# Minibinder variants against a glycosyltransferase

The target is a glycosyltransferase family 2 protein from Bacillaceae, possibly a single domain of it.

Target sequence: MISVITCTNRPHMMKQIFKNYSSQKLKNKELILILNNDTMDIKKWQKAAKKHPNVSVYQLPERLSVSECKNFAVKQSNYRYIAKFDDDDYYAPPYLTAVWKAFRSQKKADIVGKGSIYVYFEKENCLGLLGSKAENGFTPRVADSTLAFKKDIFPYVRFTNMKVGSDKRFQMDARAKGFAIYSTNRYNHAAIRGANAHTWHIKDDQLMGICTETIYTKDYKAIVTKFNR

Starting minibinder: MTREELYERLAELLDAYYGFSFFDFVNDPEFREAVDNGQLDFTPPFDDDVSGLSPAERKKYLKRRAAREKRFLAIIAEIFREYREDQARQ

Computed backbone of the complex, before any changes:
Amino acid sequence: MISVITCTNRPHMMKQIFKNYSSQKLKNKELILILNNDTMDIKKWQKAAKKHPNVSVYQLPERLSVSECKNFAVKQSNYRYIAKFDDDDYYAPPYLTAVWKAFRSQKKADIVGKGSIYVYFEKENCLGLLGSKAENGFTPRVADSTLAFKKDIFPYVRFTNMKVGSDKRFQMDARAKGFAIYSTNRYNHAAIRGANAHTWHIKDDQLMGICTETIYTKDYKAIVTKFNR
Amino acid sequence: MTREELYERLAELLDAYYGFSFFDFVNDPEFREAVDNGQLDFTPPFDDDVSGLSPAERKKYLKRRAAREKRFLAIIAEIFREYREDQARQ
Repeated sequence: MISVITCTNRPHMMKQIFKNYSSQKLKNKELILILNNDTMDIKKWQKAAKKHPNVSVYQLPERLSVSECKNFAVKQSNYRYIAKFDDDDYYAPPYLTAVWKAFRSQKKADIVGKGSIYVYFEKENCLGLLGSKAENGFTPRVADSTLAFKKDIFPYVRFTNMKVGSDKRFQMDARAKGFAIYSTNRYNHAAIRGANAHTWHIKDDQLMGICTETIYTKDYKAIVTKFNR
Repeated sequence: MTREELYERLAELLDAYYGFSFFDFVNDPEFREAVDNGQLDFTPPFDDDVSGLSPAERKKYLKRRAAREKRFLAIIAEIFREYREDQARQ
């Protein structure tokens, strides 16, 4: 039912990537995994992938942009719906089921994601909420890490070759073509901020300062994970 | 911190503050010019949909929004101060 696309250039993210995919309750899924680093050992990744259903592994030259890798991954996909999983985020077991239900209930939605997301600040043991309270409705944009879309829009909208902001540009271009974007609820995903220096440049205390809600916890997954939502 | 990193940090802050706005701040020439001049004036009039709120709820919402805006402006000033201090050490 859903093709998950994941692009990574970080060899150490293997366990996280497969855990996010295989923990999904949705049965009819596939993973299109792109290795965008010339030093990554594709045979090692292919061997690990055999432990999981419906995984296809590709390696592309590290000189290709993330956008080029995402466009390639969509071309390899077999299902009508594409969901992008970032290699360093948390995707709870009900996540893909909720994406599927959103496309089925909101037939006008061409893009589905989250307009409000949880962010977990590992060093601070803090779970923050970013975004407005405009959940469960049509919206101009969803968070880049929660992007899902009908493959049918792809002939009209592609990921543009940009160093930053390609997922934002994808959504802007989709809206310009008359495609609709729907936000689900805040649950079943969290962006993780920790020792990973390659995602966001803003400092944790600055980003925490603009969260609308904060909860101090060592078990963010219990709060984020909501079945039947 | 490089000038490109300054743009990225400020753009990330704006994107998060406006609820993942569809504006492409980091690639917007007007944004970059405002940053270069130290004159970041992004208090845009978002028409918040408050039609579902009672008068009491609306008052609380607007008070929280004002407090959040004050923190946001303080963080912008902090980022610029960090950049200027970094440049002075070089």

All structures and outcomes here are computed by a structural model, so the effects are plausible but have not been measured.

## 1. F23→I, I75→M and E82→R

This variant underperforms in silico against the starting design, which remains the reference (the best design so far). In the reference, the backbone of binder F23 hydrogen-bonds to target K168, and binder I75 rests against target Q206 and G209. Binder E82 forms a salt bridge with target K203 and a hydrogen bond with target Q206.

The variant cannot be placed reliably, so its contacts are unknown. Arginine at 82 would turn an attractive charge pair into a repulsive one, a plausible cost that cannot be separated from the other substitutions.

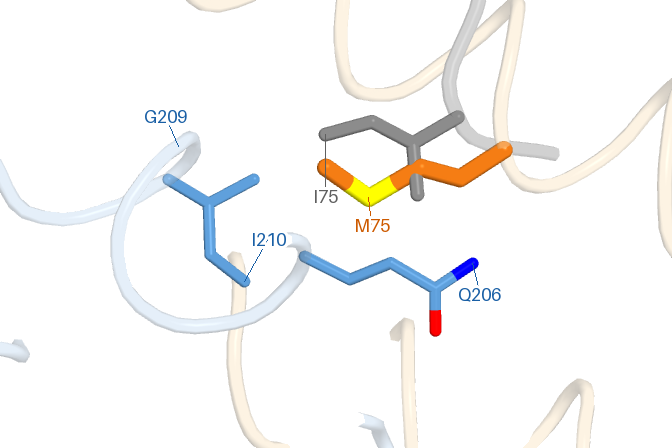
I75→M beside target Q206, G209 and I210, with the old side chain in gray, the new one in orange and target residues in blue. These views use one predicted model apiece and draw its polar contacts as dashes; the discussion ignores those that don't recur across predictions.

## 2. F20→Y

In silico, this variant performs on a par with the reference, which is kept. Binder F20 sits in the loop after helix 1 and lies against target G115, I117, L130, G131, R141 and A143. Tyrosine retains the contacts with I117, R141 and A143 but gives up the others. This largely nonpolar patch seems to accept either aromatic ring, with no evident benefit from the hydroxyl.

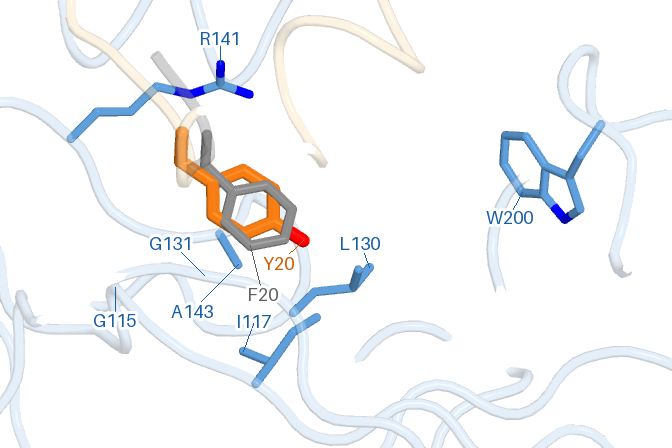
F20→Y among target G115, I117, L130, G131, R141, A143 and W200.

## 3. T43→E and Y61→F

The pair outperforms the reference in silico, and both substitutions are carried forward. Binder position 43 is in a loop and 61 is in helix 4, and neither touches the target consistently before or after. Elsewhere, the backbone of binder S21 gains a hydrogen bond to target K168. The effect may be indirect, through the binder's own shape, but the contacts do not reveal which substitution matters.

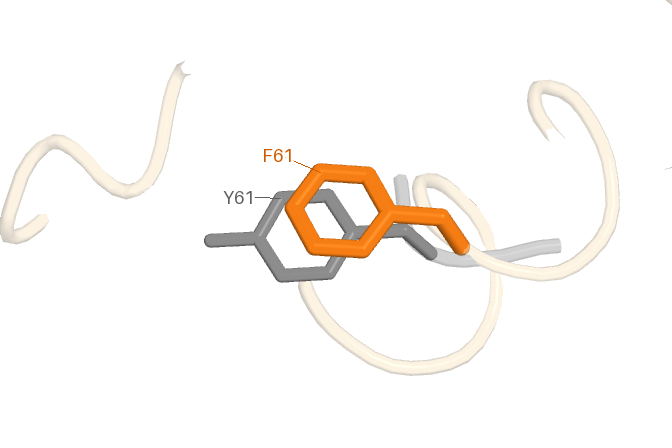
Y61→F, with the old binder laid onto the new pose and no target residue near enough to draw.

## 4. Y18→D

This variant underperforms by a wide margin in silico and is dropped. Binder Y18, at the end of helix 1, has no persistent contact with the target, yet replacing it leaves the model without a dependable pose. Lost contacts therefore do not explain the result. The ring may support the binder's own fold, a job that a short, charged aspartate would do poorly.

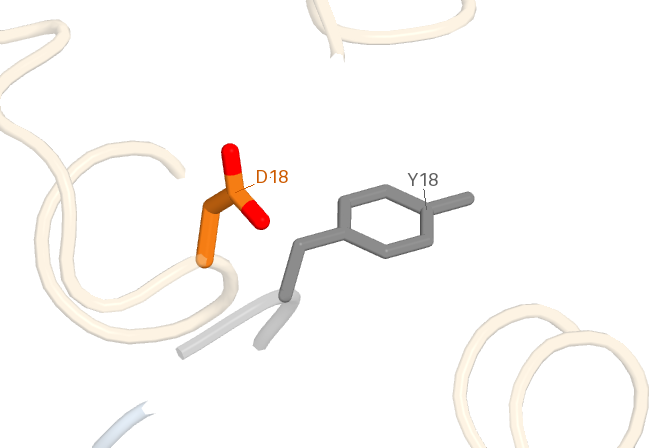
Y18→D, with no target residue near enough to draw.

## 5. D24→F, F46→E and L53→Y

Together, these outperform the reference in silico, and the variant takes its place. Binder D24, in helix 2, had formed a salt bridge with target R169 and leaned on target M172. F24 gives these up and hydrogen-bonds through its backbone to target K168. Binder loop positions 46 and 53 make no lasting target contact in either form.

Other contacts rearrange. Binder E12 gains a salt bridge with target R193 and a hydrogen bond to target H201, and the backbone of binder F22 bonds to target R141. Binder E8 leaves target H201, and binder F20 leaves target L130. The salt bridge at 24 appears dispensable, although no single substitution can take the credit.

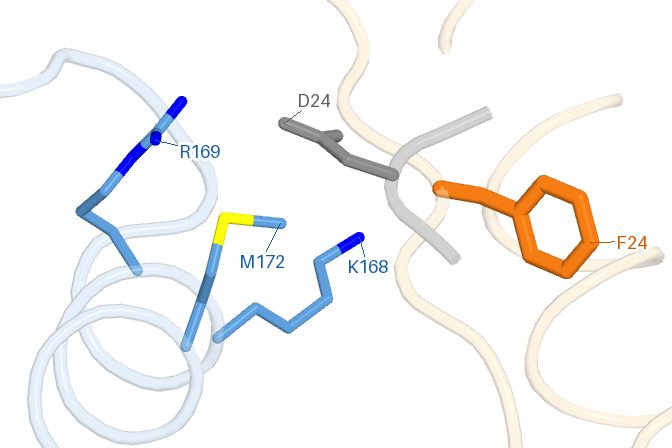
D24→F beside target K168, R169 and M172.

## 6. F25→Y

Tyrosine outperforms phenylalanine here in silico, making this variant the new reference. Binder F25, in helix 2, had nestled against target K168, R169 and M172, whereas Y25 has no stable target contact and the pose shifts.

Binder E4 gains a salt bridge with target K163, binder F20 returns to target L130, and binder S21 hydrogen-bonds to target R141. Binder D15, F20 and F22 lose their interactions with that arginine. The rings of binder F23 and F24 now cover the target helix bearing K168, R169 and M172. The added hydroxyl may favor a different seating of helix 2, in which neighboring rings take over the packing.

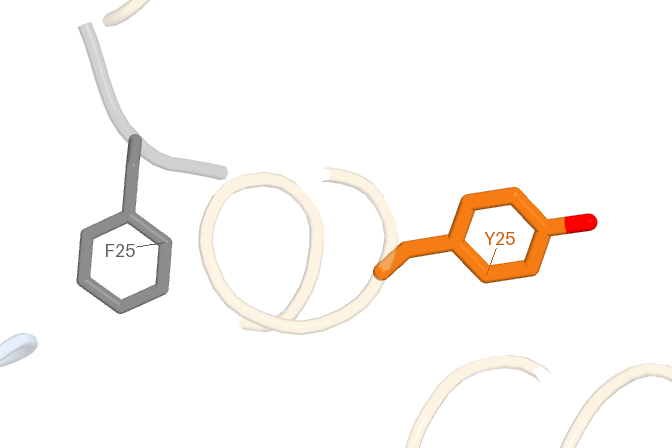
F25→Y, with the old binder laid onto the new pose and no target residue near enough to draw.

## 7. R9→K, Y18→D and I75→V

The combination underperforms heavily in silico, so the reference stands. Binder K9, in helix 1, still touches target H201 but lacks the arginine's hydrogen bond to its backbone. In a shifted pose, binder D18 forms salt bridges with target K133 and R141, and binder V75 adds target G209 and I210 to the Q206 contact made by isoleucine.

Meanwhile, binder L13 leaves target I210, binder D15 trades target K168 for R141, and binder G19 loses its backbone pairing with target S132. New salt bridges do not guarantee a better design. Given variant 4, Y18→D is a likely contributor.

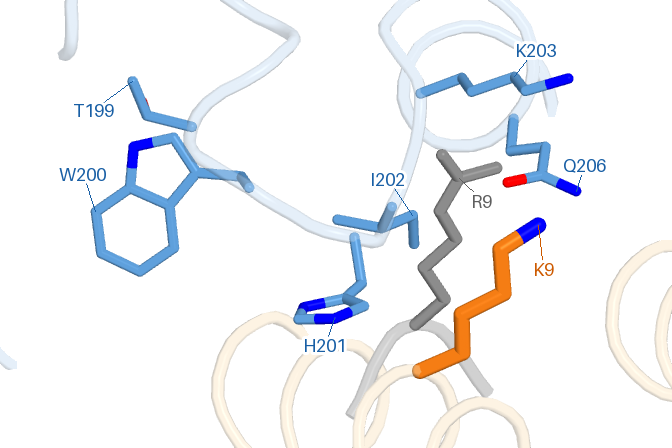
R9→K near target T199, W200, H201, I202, K203 and Q206.

## 8. F20→V, F24→N and R64→K

In silico, this variant greatly underperforms the reference and is set aside. Binder F20 had covered target I117, L130, G131 and A143, while binder F24 lay across target R141, K168, Q171 and M172. Their smaller replacements reach only target P140. In helix 4, binder K64 just grazes target T212, where the arginine had no regular contact.

The salt bridges from binder E4 to target K163 and from binder D15 to target K168 also disappear. Removing the rings probably leaves too little nonpolar surface to hold this region in place.

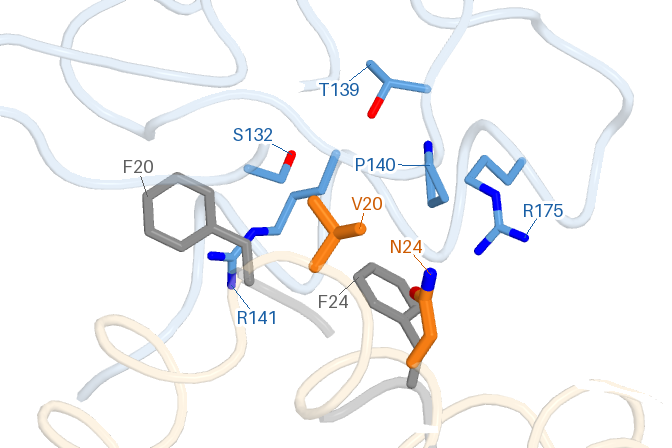
F20→V and F24→N near target S132, T139, P140, R141 and R175, with the old binder laid onto the new pose.

## 9. F20→V and F24→N

These two also underperform severely in silico, and neither is kept. Binder V20 again reaches only target P140, and binder N24 has no settled contact. The pose moves, breaking the hydrogen bonds from binder G19 to target S132 and from binder S21 to target R141. R64→K is thus not needed for a large loss, though the separate cost of each ring remains unknown.

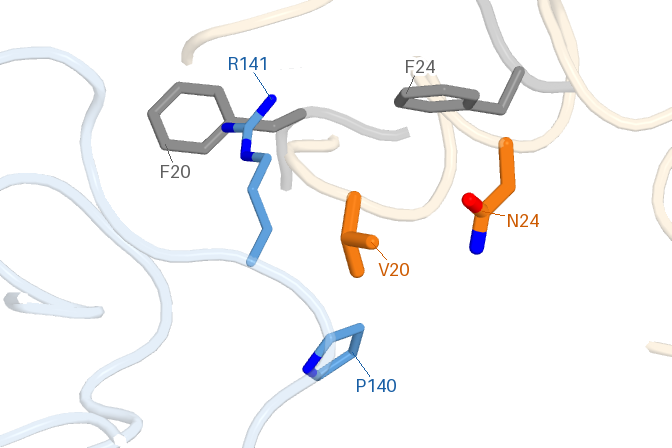
F20→V and F24→N near target P140 and R141, with the old binder laid onto the new pose.

## 10. E8→L, Y18→D and F22→D

The variant underperforms the reference drastically in silico and is discarded. No trustworthy pose emerges. Of the original binder residues, only E8 in helix 1 has a steady target contact, with V164. Y18 and helix 2's F22 may instead pack within the binder, where aspartates would be disruptive. That reading fits the large losses of every variant carrying Y18→D.

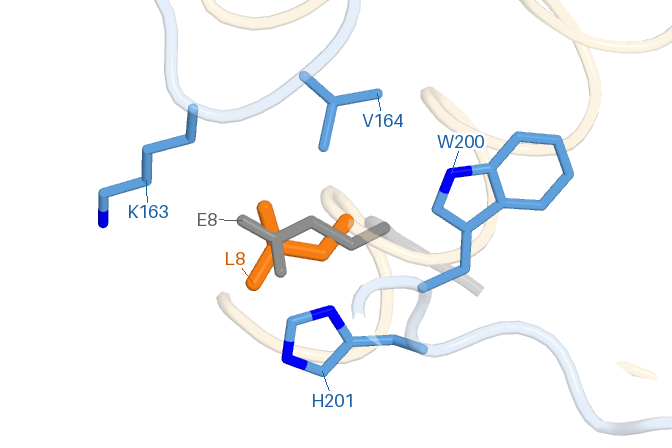
E8→L near target K163, V164, W200 and H201.

## 11. E8→L and R9→K

This pair underperforms in silico, leaving the reference unchanged. Binder L8 keeps the contact with target V164 and adds target H201. As in variant 7, binder K9 touches H201 without bonding to its backbone. Farther away, binder P44 leaves target S132, and binder D48 loses its salt bridge with target R186. Arginine's longer reach and multiple hydrogen-bond donors may suit this spot better, but K9 is never tested alone.

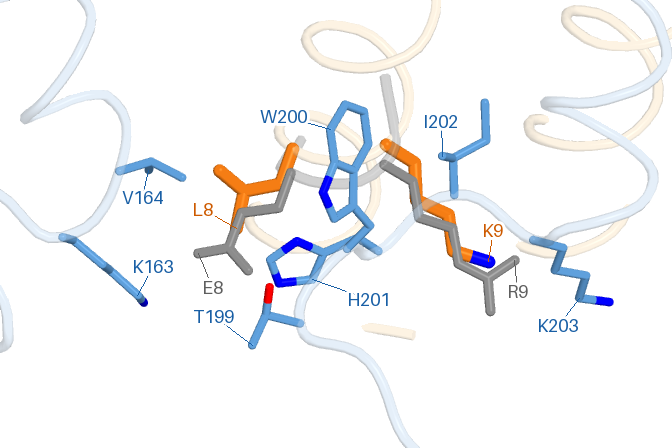
R9→K and E8→L near target K163, V164, T199, W200, H201, I202 and K203.

## 12. E4→W, R9→H and D41→T

In silico, the trio underperforms sharply and is not retained. Its placement is too uncertain to assign contacts. Tryptophan cannot reproduce the salt bridge between binder E4, in helix 1, and target K163, and histidine may be too short for binder R9's bond to the backbone of target H201. Binder loop residue D41 only brushes target R141, so the helix 1 substitutions are likelier causes, though unproven.

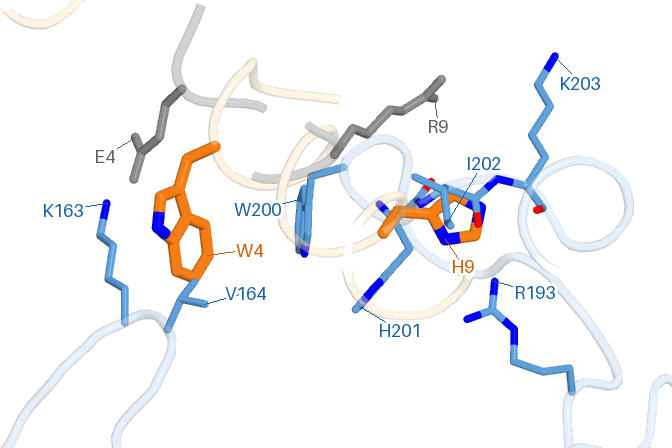
R9→H and E4→W near target K163, V164, R193, W200, H201, I202 and K203, with the variant laid onto the earlier design's pose.

## 13. R68→L and I75→V

This variant underperforms by a large margin in silico, and the reference holds. Both substitutions lie in helix 4. Binder R68 had hydrogen-bonded to the backbone of target I210 while lying against I210 and T212, and binder I75 had rested on target Q206. Leucine cannot donate that bond and valine is smaller, but without a credible pose their effects cannot be told apart.

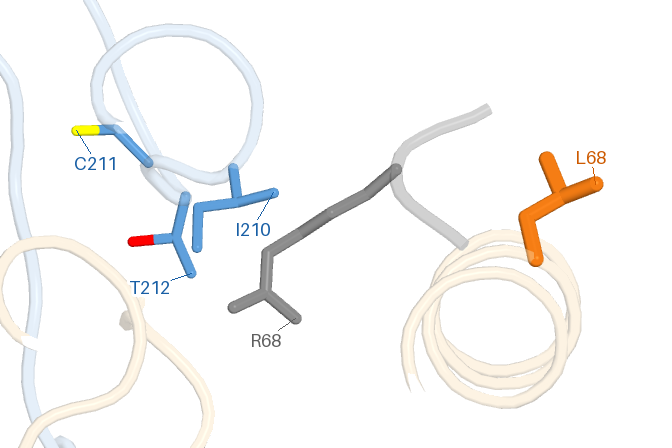
R68→L beside target I210, C211 and T212, with the variant laid onto the earlier design's pose.

## 14. R68→L

On its own, R68→L underperforms strongly in silico and is rejected. Binder L68 still touches target I210 but loses both the backbone hydrogen bond and the contact with target T212. Distant contacts change too, with binder E4 leaving target K163 and binder N27 leaving target M172. The arginine probably pins helix 4 to exposed target backbone, and its removal could suffice to explain variant 13.

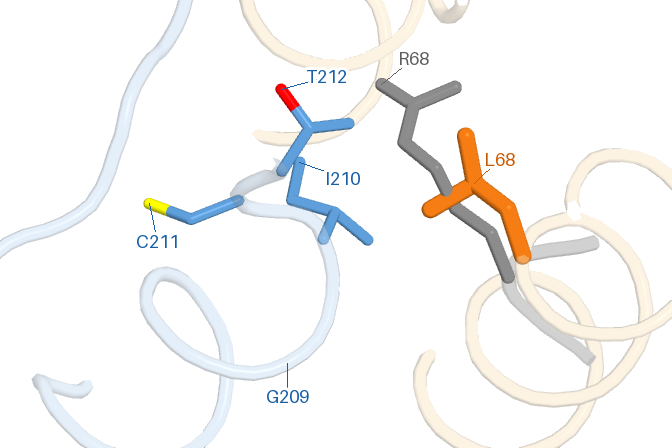
R68→L beside target G209, I210, C211 and T212.

## 15. I75→Q

Glutamine underperforms isoleucine in silico, so binder I75 stays. Q75 keeps the contact with target Q206 and adds a hydrogen bond to its backbone. However, binder R9 loses its bond to target H201, binder L13 leaves target I210, and binder D47 comes near the like-charged target E213. Isoleucine's particular shape may seat helix 4 better, consistent with the less clear-cut methionine and valine variants.

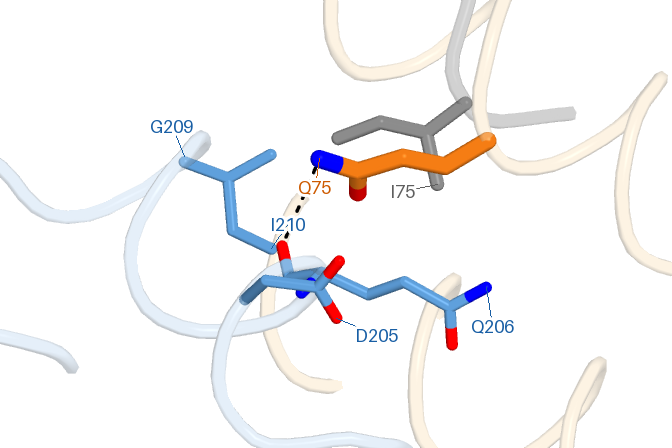
I75→Q beside target D205, Q206, G209 and I210.

## What this target wants from a binder

The best design is variant 6, carrying D24→F, F25→Y, T43→E, F46→E, L53→Y and Y61→F. It far outperforms the starting design in silico, and its interface is predicted with confidence.

Final minibinder: MTREELYERLAELLDAYYGFSFFFYVNDPEFREAVDNGQLDFEPPEDDDVSGYSPAERKKFLKRRAAREKRFLAIIAEIFREYREDQARQ

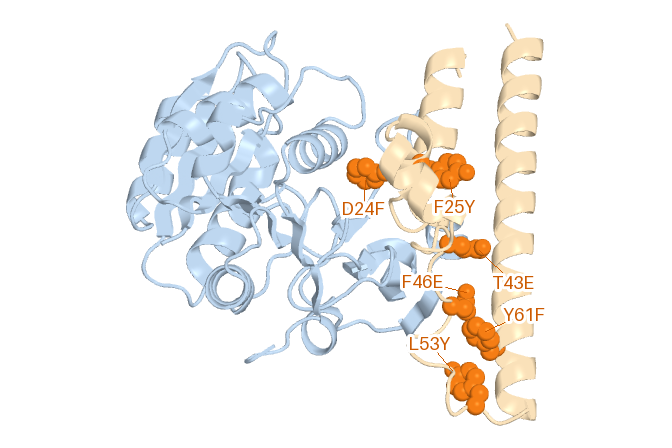
The final complex, with the target in pale blue, the binder in pale orange and side chains that differ from the start as orange spheres.

The predictions favor an aromatic center. Binder F20 covers target I117, L130, G131 and A143, with tyrosine tolerated in an earlier design. Binder F23 and F24 lie on the target surface around K168 and M172, and tyrosine is preferred to phenylalanine beside them at 25. Nonpolar binder L13, A16 and Y17 meet target I202, L130 and I210, although these positions were never varied.

Around this center, the predictions favor arginines that reach target backbone: binder R68 to I210 and, less certainly, binder R9 to H201. Isoleucine suits binder position 75, against target Q206. Acidic binder residues E4, D15, D28, D48 and E82 complement target K163, K168, R175, K133/R186 and K203, respectively, though none was tested alone.

The changes to avoid, according to the model, are replacing the rings at binder positions 20 and 24 together with small side chains, putting leucine at 68 or glutamine at 75, and placing aspartate at 18, even though Y18 makes no steady contact with the target.